The target is a DUF985 domain-containing protein from Kingdonia uniflora.

Target sequence: MMKVSEIVAALNLLPHPEGGFYTETFRDTSISLPKSQLPPQYKVDRPVSSVIYFLMPSGDVSHLHRIPCAETWHFYKGEPLTVVELTEDGGFKKTVLGSDIAAGHQLQYTVPPNVWFGSYPTMDVDTCSSDGKLLAKAPSRDAEHHFSLVGCTCAPAFQFEDFELAKRADLLAFAPKAEALVSYLTFPD

Starting minibinder sequence: HKKKDDKDDKYDKEEKKMKKFKKFYELFKRAMRKAKKYPKIFGIDEEKVERRYERMMEQILDN

Structure prediction before any mutation:
Amino acid sequence: MMKVSEIVAALNLLPHPEGGFYTETFRDTSISLPKSQLPPQYKVDRPVSSVIYFLMPSGDVSHLHRIPCAETWHFYKGEPLTVVELTEDGGFKKTVLGSDIAAGHQLQYTVPPNVWFGSYPTMDVDTCSSDGKLLAKAPSRDAEHHFSLVGCTCAPAFQFEDFELAKRADLLAFAPKAEALVSYLTFPD
Amino acid sequence: HKKKDDKDDKYDKEEKKMKKFKKFYELFKRAMRKAKKYPKIFGIDEEKVERRYERMMEQILDN
């Protein structure tokens, strides 16, 4: 299996501000969607779709963020990756992406618009309590050999102009039943 | 009145651009620092990555 460093070089990935490594492989500019005809969360006109590779090595996370478009995650290779959404009741929802269909892993999953979401390597966490108070990390692993490689499609296309990276204090207040996950998936204020 | 309005609009637009620049500059700077802690994983030419970030910030500021 390829090492993380070899994948980063081969796919020409760069660090993502939310965590992990990415590159945009496609942006559909054949039609421009005017913001006047889109919901108000869209701050600029939009291409129809965008597609990235997204690589998550063990020890890193996709920090909680919010965008106005739906984002579909496609599992390609490696270890399972847990997608976390914060819910309106102050709790959370987890979806495990992976290749083991018999174990219930999803090969693809679409995050709805306008939700706070992120992800973490599933095998980096030994315990995540249902009441949101406890998260126990697994022992550290060599990030060079433990990773998840996925694709992410946004439609309408992703743009940093309306990308919101979470502030920890705000999300601790928003999702009190997800305290441990919020602490794990946000940068310090 | 038109002259005054034009100056106020230009000043507000430049202030808004500077706020966007500072926000995204800190995000990208943090991403680069984290990548430097794992040089074996981050095997890409650092100067090339910095230029890609600069192009992205220019696009953000031009919108």

All structures and binding effects here are model predictions, and experiments might show something different.

The first variant carries R52→Q in binder helix 2, and its predicted binding is greatly reduced relative to the starting design, which serves as the reference until a variant improves on it. R52 hydrogen-bonds to target N12, including its backbone, and to T23, while lying against L14. The shorter, neutral glutamine keeps only the L14 contact, so the lost hydrogen bonds may contribute to the drop.

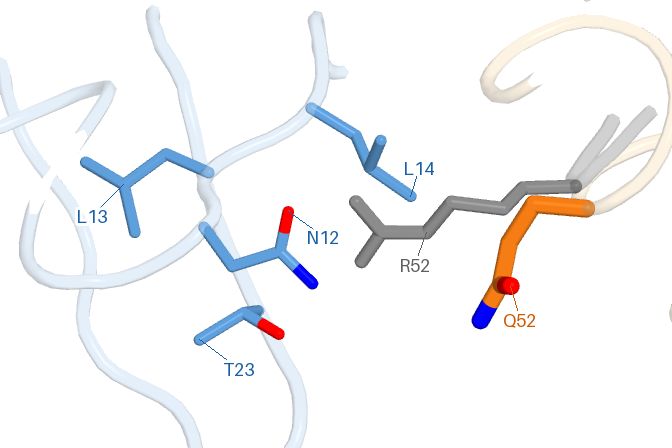
Close-up of R52→Q with target N12, L13, L14 and T23, showing the old side chain in gray, the new one in orange and target residues in blue. Dashes in these pictures mark polar contacts in a single prediction; the text goes by what most predictions agree on, which may be fewer bonds.

I44→A, in the loop between the binder's helices, gives a poorer predicted binder. Neither residue touches the target consistently, so direct contacts do not explain the result. The larger isoleucine may help support the loop.

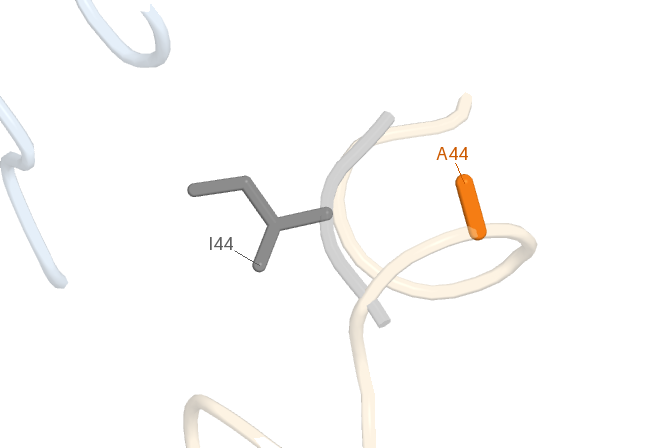
I44→A, with the old binder laid onto the new pose and no target residue close enough to be drawn.

For Y53→G in helix 2, the predicted effect is strongly negative. The reference tyrosine rests against target L14 and donates a hydrogen bond to the backbone of P15. Glycine can do neither and also tends to destabilize helices. The variant cannot be placed reliably on the target, which suggests that Y53 helps fix the binder's position.

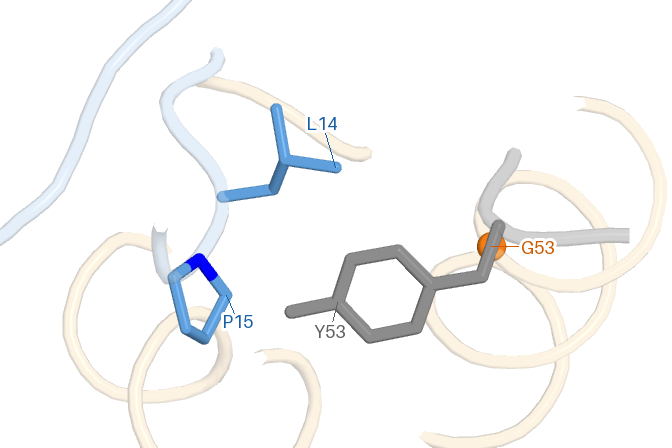
Y53→G with target L14 and P15, the variant laid onto the earlier design's pose.

The L27→I variant, altered in helix 1, underperforms in silico. L27 meets a nonpolar patch formed by target P17, F163 and L165, whereas isoleucine reaches only P17 and F163. Elsewhere, binder V49 gains contact with target P15, but binder K34 and I60 lose their packing against target D60 and F160, respectively. The two isomers are similarly hydrophobic, so shape is the likelier cause: isoleucine branches closer to the backbone and may fit this patch less well.

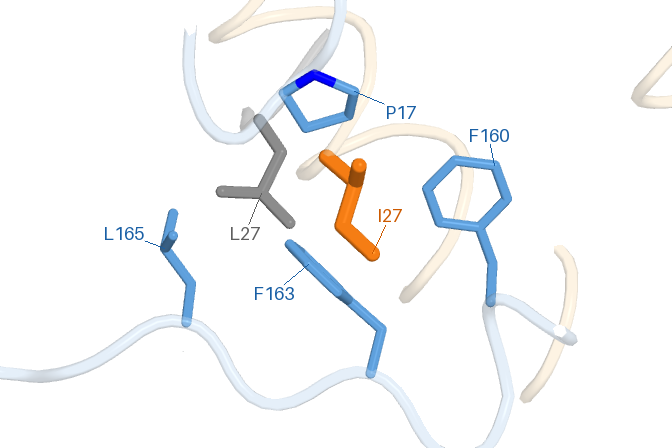
L27→I with target P17, F160, F163 and L165.

With Y53→N, the design is a much poorer predicted binder. As with glycine, no dependable binding pose emerges. Asparagine can donate a hydrogen bond, but it is probably too short to replace the tyrosine's bond to the target P15 backbone, and it has no ring to cover L14. Together, the two substitutions point to a need for bulk and reach, without separating the role of the ring from that of the hydroxyl.

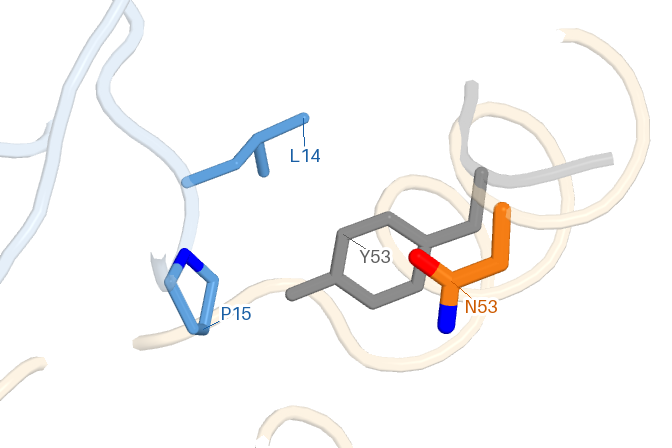
Y53→N with target L14 and P15.

K34→E reverses a charge in helix 1 and leaves predicted binding essentially unchanged. The lysine's packing and salt bridge with target D60 disappear, and the glutamate lies against target F187 instead. Binder F42 gains contact with target E144 and binder I44 with P15 and F21, while binder I41 leaves target V4 and A143. Either the exposed salt bridge contributes little or these rearrangements offset its loss.

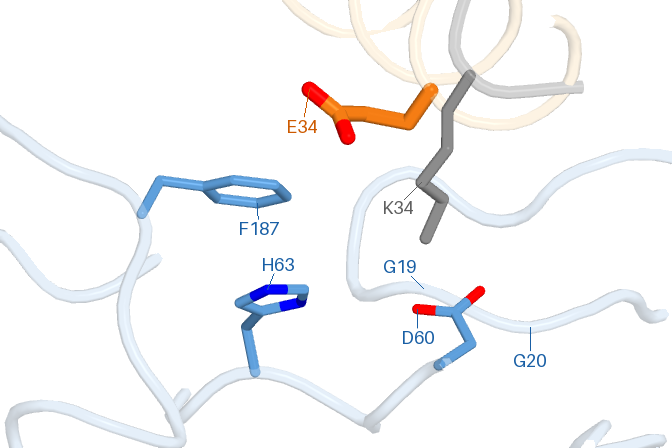
K34→E with target G19, G20, D60, H63 and F187.

At the binder's C-terminus, N63→R has a neutral predicted effect. N63 touches and hydrogen-bonds to target E161, whereas arginine forms a salt bridge with E161 and leans against Q159. Binder K34 also loses its packing against target D60, and binder I41 its contact with A143. The new charge pair is complementary, but at a presumably mobile chain end it may be worth no more than the bond it replaces.

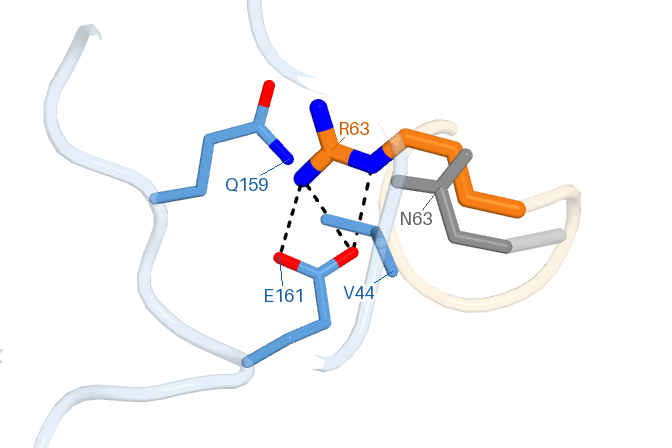
N63→R with target V44, Q159 and E161.

Predicted binding is reduced by F28→Y in helix 1. The phenylalanine sits against target P17 and F160, but the tyrosine has no persistent contact with the target. The surroundings also shift: binder L27, I44 and V49 pick up target F160, F21 and P15, respectively, while binder I41 loses V4 and A143 and binder N63 loses its hydrogen bond to E161. A plausible reading is that the added hydroxyl is poorly accommodated in this nonpolar site.

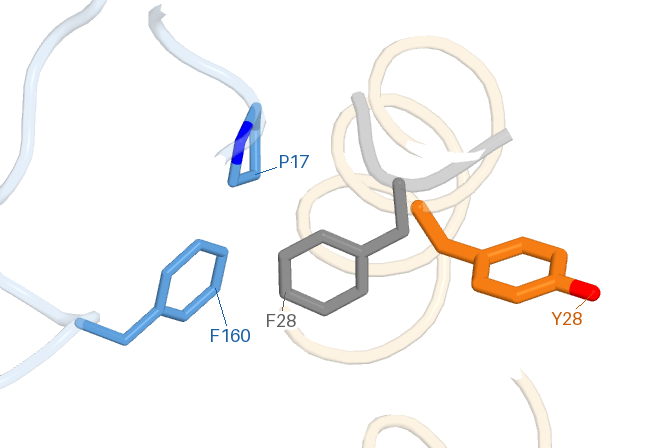
F28→Y with target P17 and F160.

P39→L, late in helix 1, outperforms the reference in silico. The proline makes no sustained target contact, whereas leucine reaches target P15. Neighboring binder Y38 now lies against target F21 and hydrogen-bonds to the D60 backbone. Binder K34 moves its packing from target D60 to F187, and binder L27 and A31 lose contact with L165 and P15, respectively. Leucine adds nonpolar surface and restores the backbone NH that proline lacks, so the gain may come partly from a helix that presents Y38 better. This variant becomes the reference.

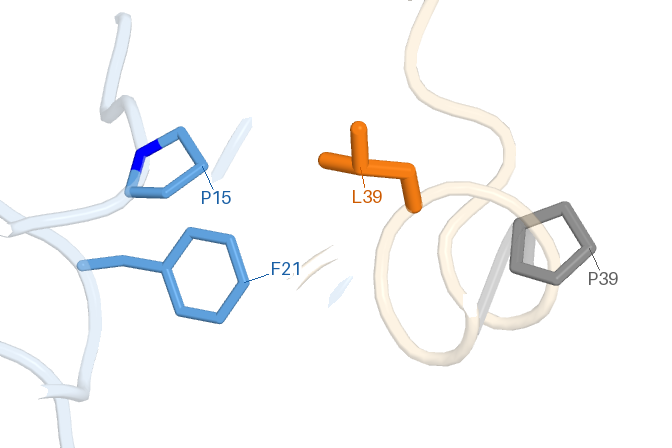
P39→L with target P15 and F21.

On this background, the predicted effect of M56→H in helix 2 is negative. Both side chains contact target F160, but binder R52, a turn away, loses a hydrogen bond to target N12. The rigid, more polar imidazole may suit the face of F160 less well than flexible methionine does, and it may disturb its neighbor.

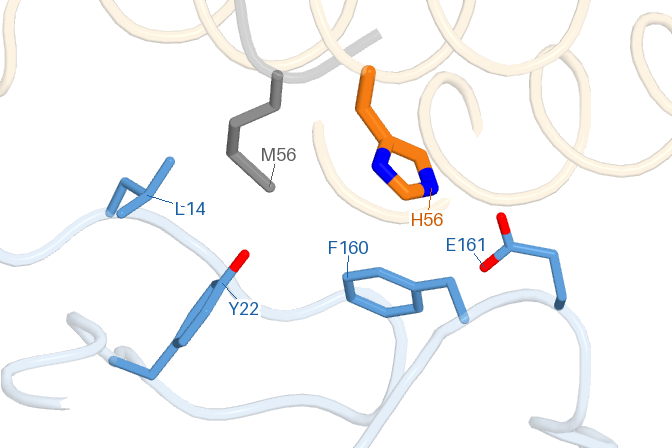
M56→H with target L14, Y22, F160 and E161.

K34→N yields a better predicted binder. In the current reference, K34 contacts only target F187. Asparagine keeps that contact and adds a hydrogen bond to target D60. Glutamate at this position, tried on the starting design, also touched F187 but made no bond to D60 and brought no gain. The benefit may therefore come from a short, neutral donor that reaches the aspartate while staying against the ring. The P39→L/K34→N design is carried forward as the reference.

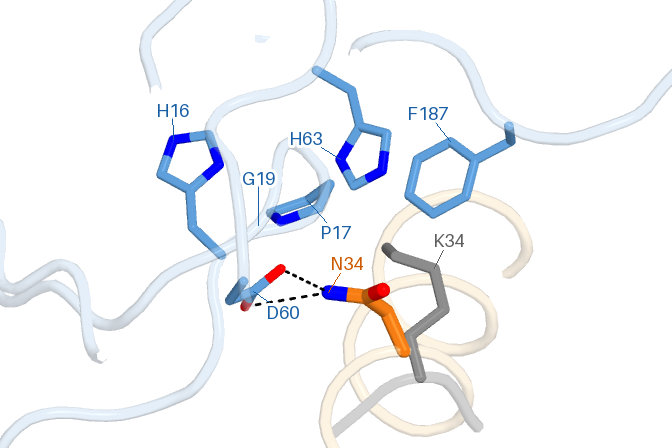
K34→N with target H16, P17, G19, D60, H63 and F187.

Predicted binding holds steady with F24→G in helix 1. The phenylalanine's contacts with target F160 and E161 vanish, and binder R52 gains a hydrogen bond to target T23. That bond could offer some compensation, but the contacts do not fully explain why so large a side chain is dispensable. Its neighbor F28 appears to be the more sensitive partner of target F160.

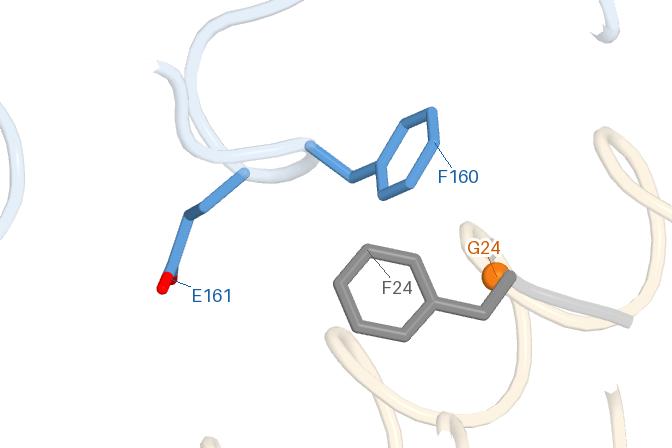
F24→G with target F160 and E161.

The K23→N variant, also altered in helix 1, performs on a par with the reference in silico. K23 hydrogen-bonds to the backbone of target F160, E161 and F163, whereas the shorter asparagine only grazes F160 and E161. Backbone carbonyls are natural partners for a lysine, but the cost of desolvating and ordering it may cancel much of their benefit.

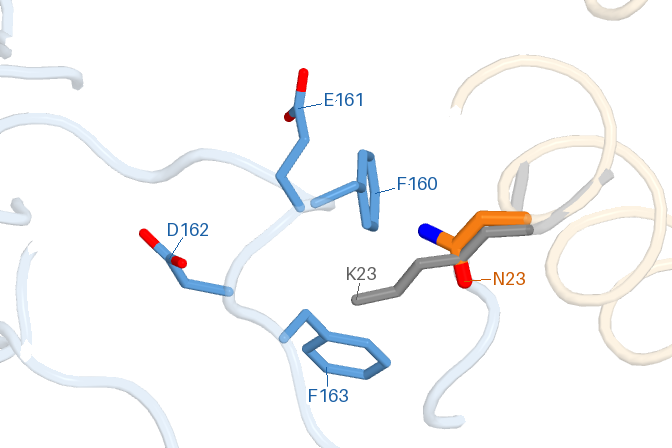
K23→N with target F160, E161, D162 and F163.

R30→H in helix 1 makes no appreciable difference to predicted binding. The arginine lies against target F187, and histidine does not maintain any target contact. This interaction seems to be peripheral, perhaps because binder N34 also covers F187.

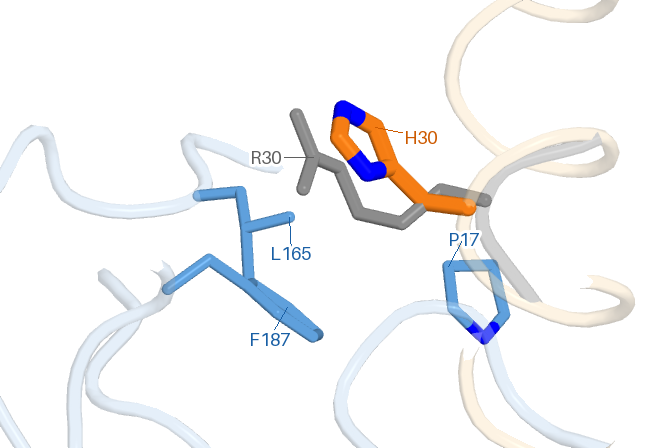
R30→H with target P17, L165 and F187.

Back in helix 2, R52→N underperforms in silico. In this reference, R52 touches target N12 and L14 and hydrogen-bonds to N12, including its backbone. Asparagine retains only the L14 contact. Like glutamine before it, it places an amide beside a nonpolar residue without bonding to N12.

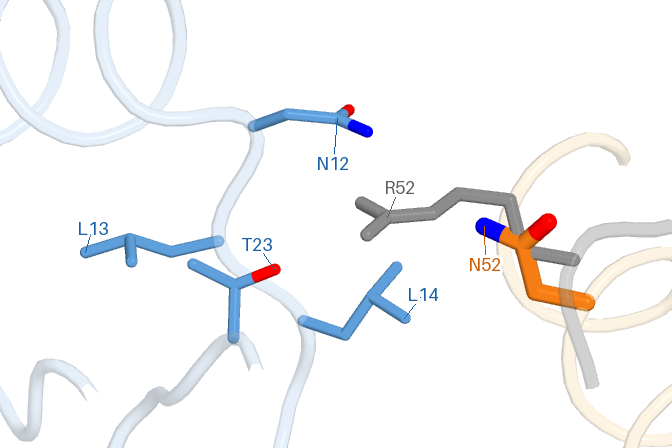
R52→N with target N12, L13, L14 and T23.

With R52→V, predicted binding is about the same as that of the reference. Valine also loses the bonds to target N12 and only brushes L14, so those bonds cannot be indispensable, and their loss alone does not account for the amide results. One interpretation is that the site accepts either a long polar side chain that finds partners or a small nonpolar one that needs none, but penalizes an unpaired amide. It remains tentative, particularly as glutamine was tried on a different reference.

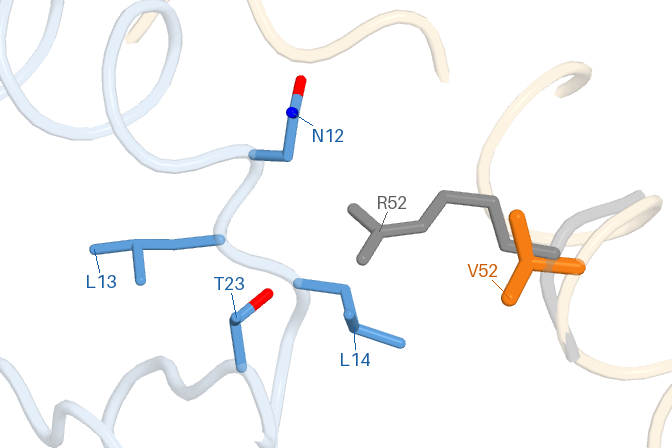
R52→V with target N12, L13, L14 and T23.

For F42→L at the end of helix 1, the predicted effect is neutral. F42 spreads across target V4, S5, F21, P57, A143 and E144, while leucine keeps V4, F21 and E144. Binder L39 gains contact with target F21, and binder Y38 trades target P57 for G59. A smaller hydrophobic side chain appears sufficient here, possibly because its neighbors adjust around F21.

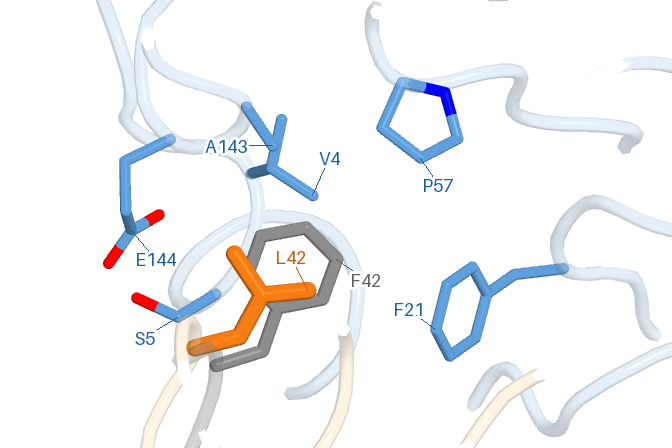
F42→L with target V4, S5, F21, P57, A143 and E144.

The best design overall is P39→L/K34→N, a far better predicted binder than the starting design, with a confidently modelled interface. In its complex, binder Y38, F42 and I44 gather around target F21. L39 itself no longer shows a consistent target contact, in keeping with a partly indirect role.

Final sequence: HKKKDDKDDKYDKEEKKMKKFKKFYELFKRAMRNAKKYLKIFGIDEEKVERRYERMMEQILDN

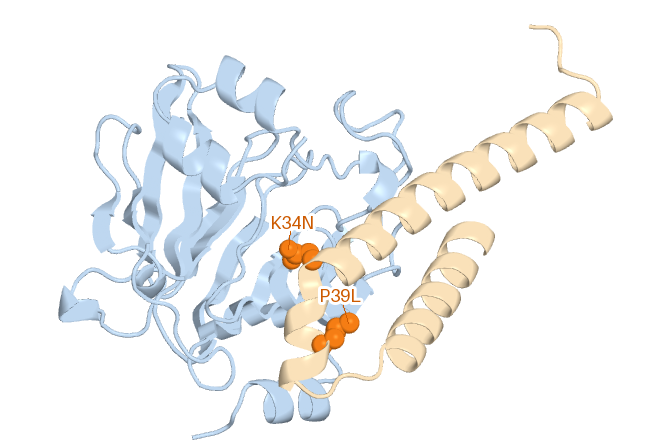
The whole final complex, with the target in pale blue, the binder in pale orange and the side chains that differ from the start as orange spheres.

The predictions favor a binder that covers the target's nonpolar surface at L14, P15, P17, F21, F160 and F163 with well-fitted side chains and adds a few well-placed hydrogen bonds. On helix 2, binder position 53 favors tyrosine, which covers target L14 and bonds to the P15 backbone, and position 56 favors methionine over histidine against F160. Position 52 accepts arginine bonded to target N12, or valine. On helix 1, L27 and F28 suit the patch around target P17, asparagine at 34 links target D60 and F187, and leucine is preferred to proline at 39, where it accompanies the engagement of Y38 with target F21 and the D60 backbone. Position 42 accepts either phenylalanine or leucine, and loop position 44 favors isoleucine over alanine. Binder positions 23, 24, 30 and 63 each tolerate the single substitution tried, despite their contacts. The changes to avoid, according to the predictions, are glycine or asparagine at 53, an amide at 52, isoleucine at 27, an added hydroxyl at 28, histidine at 56 and truncation to alanine at 44.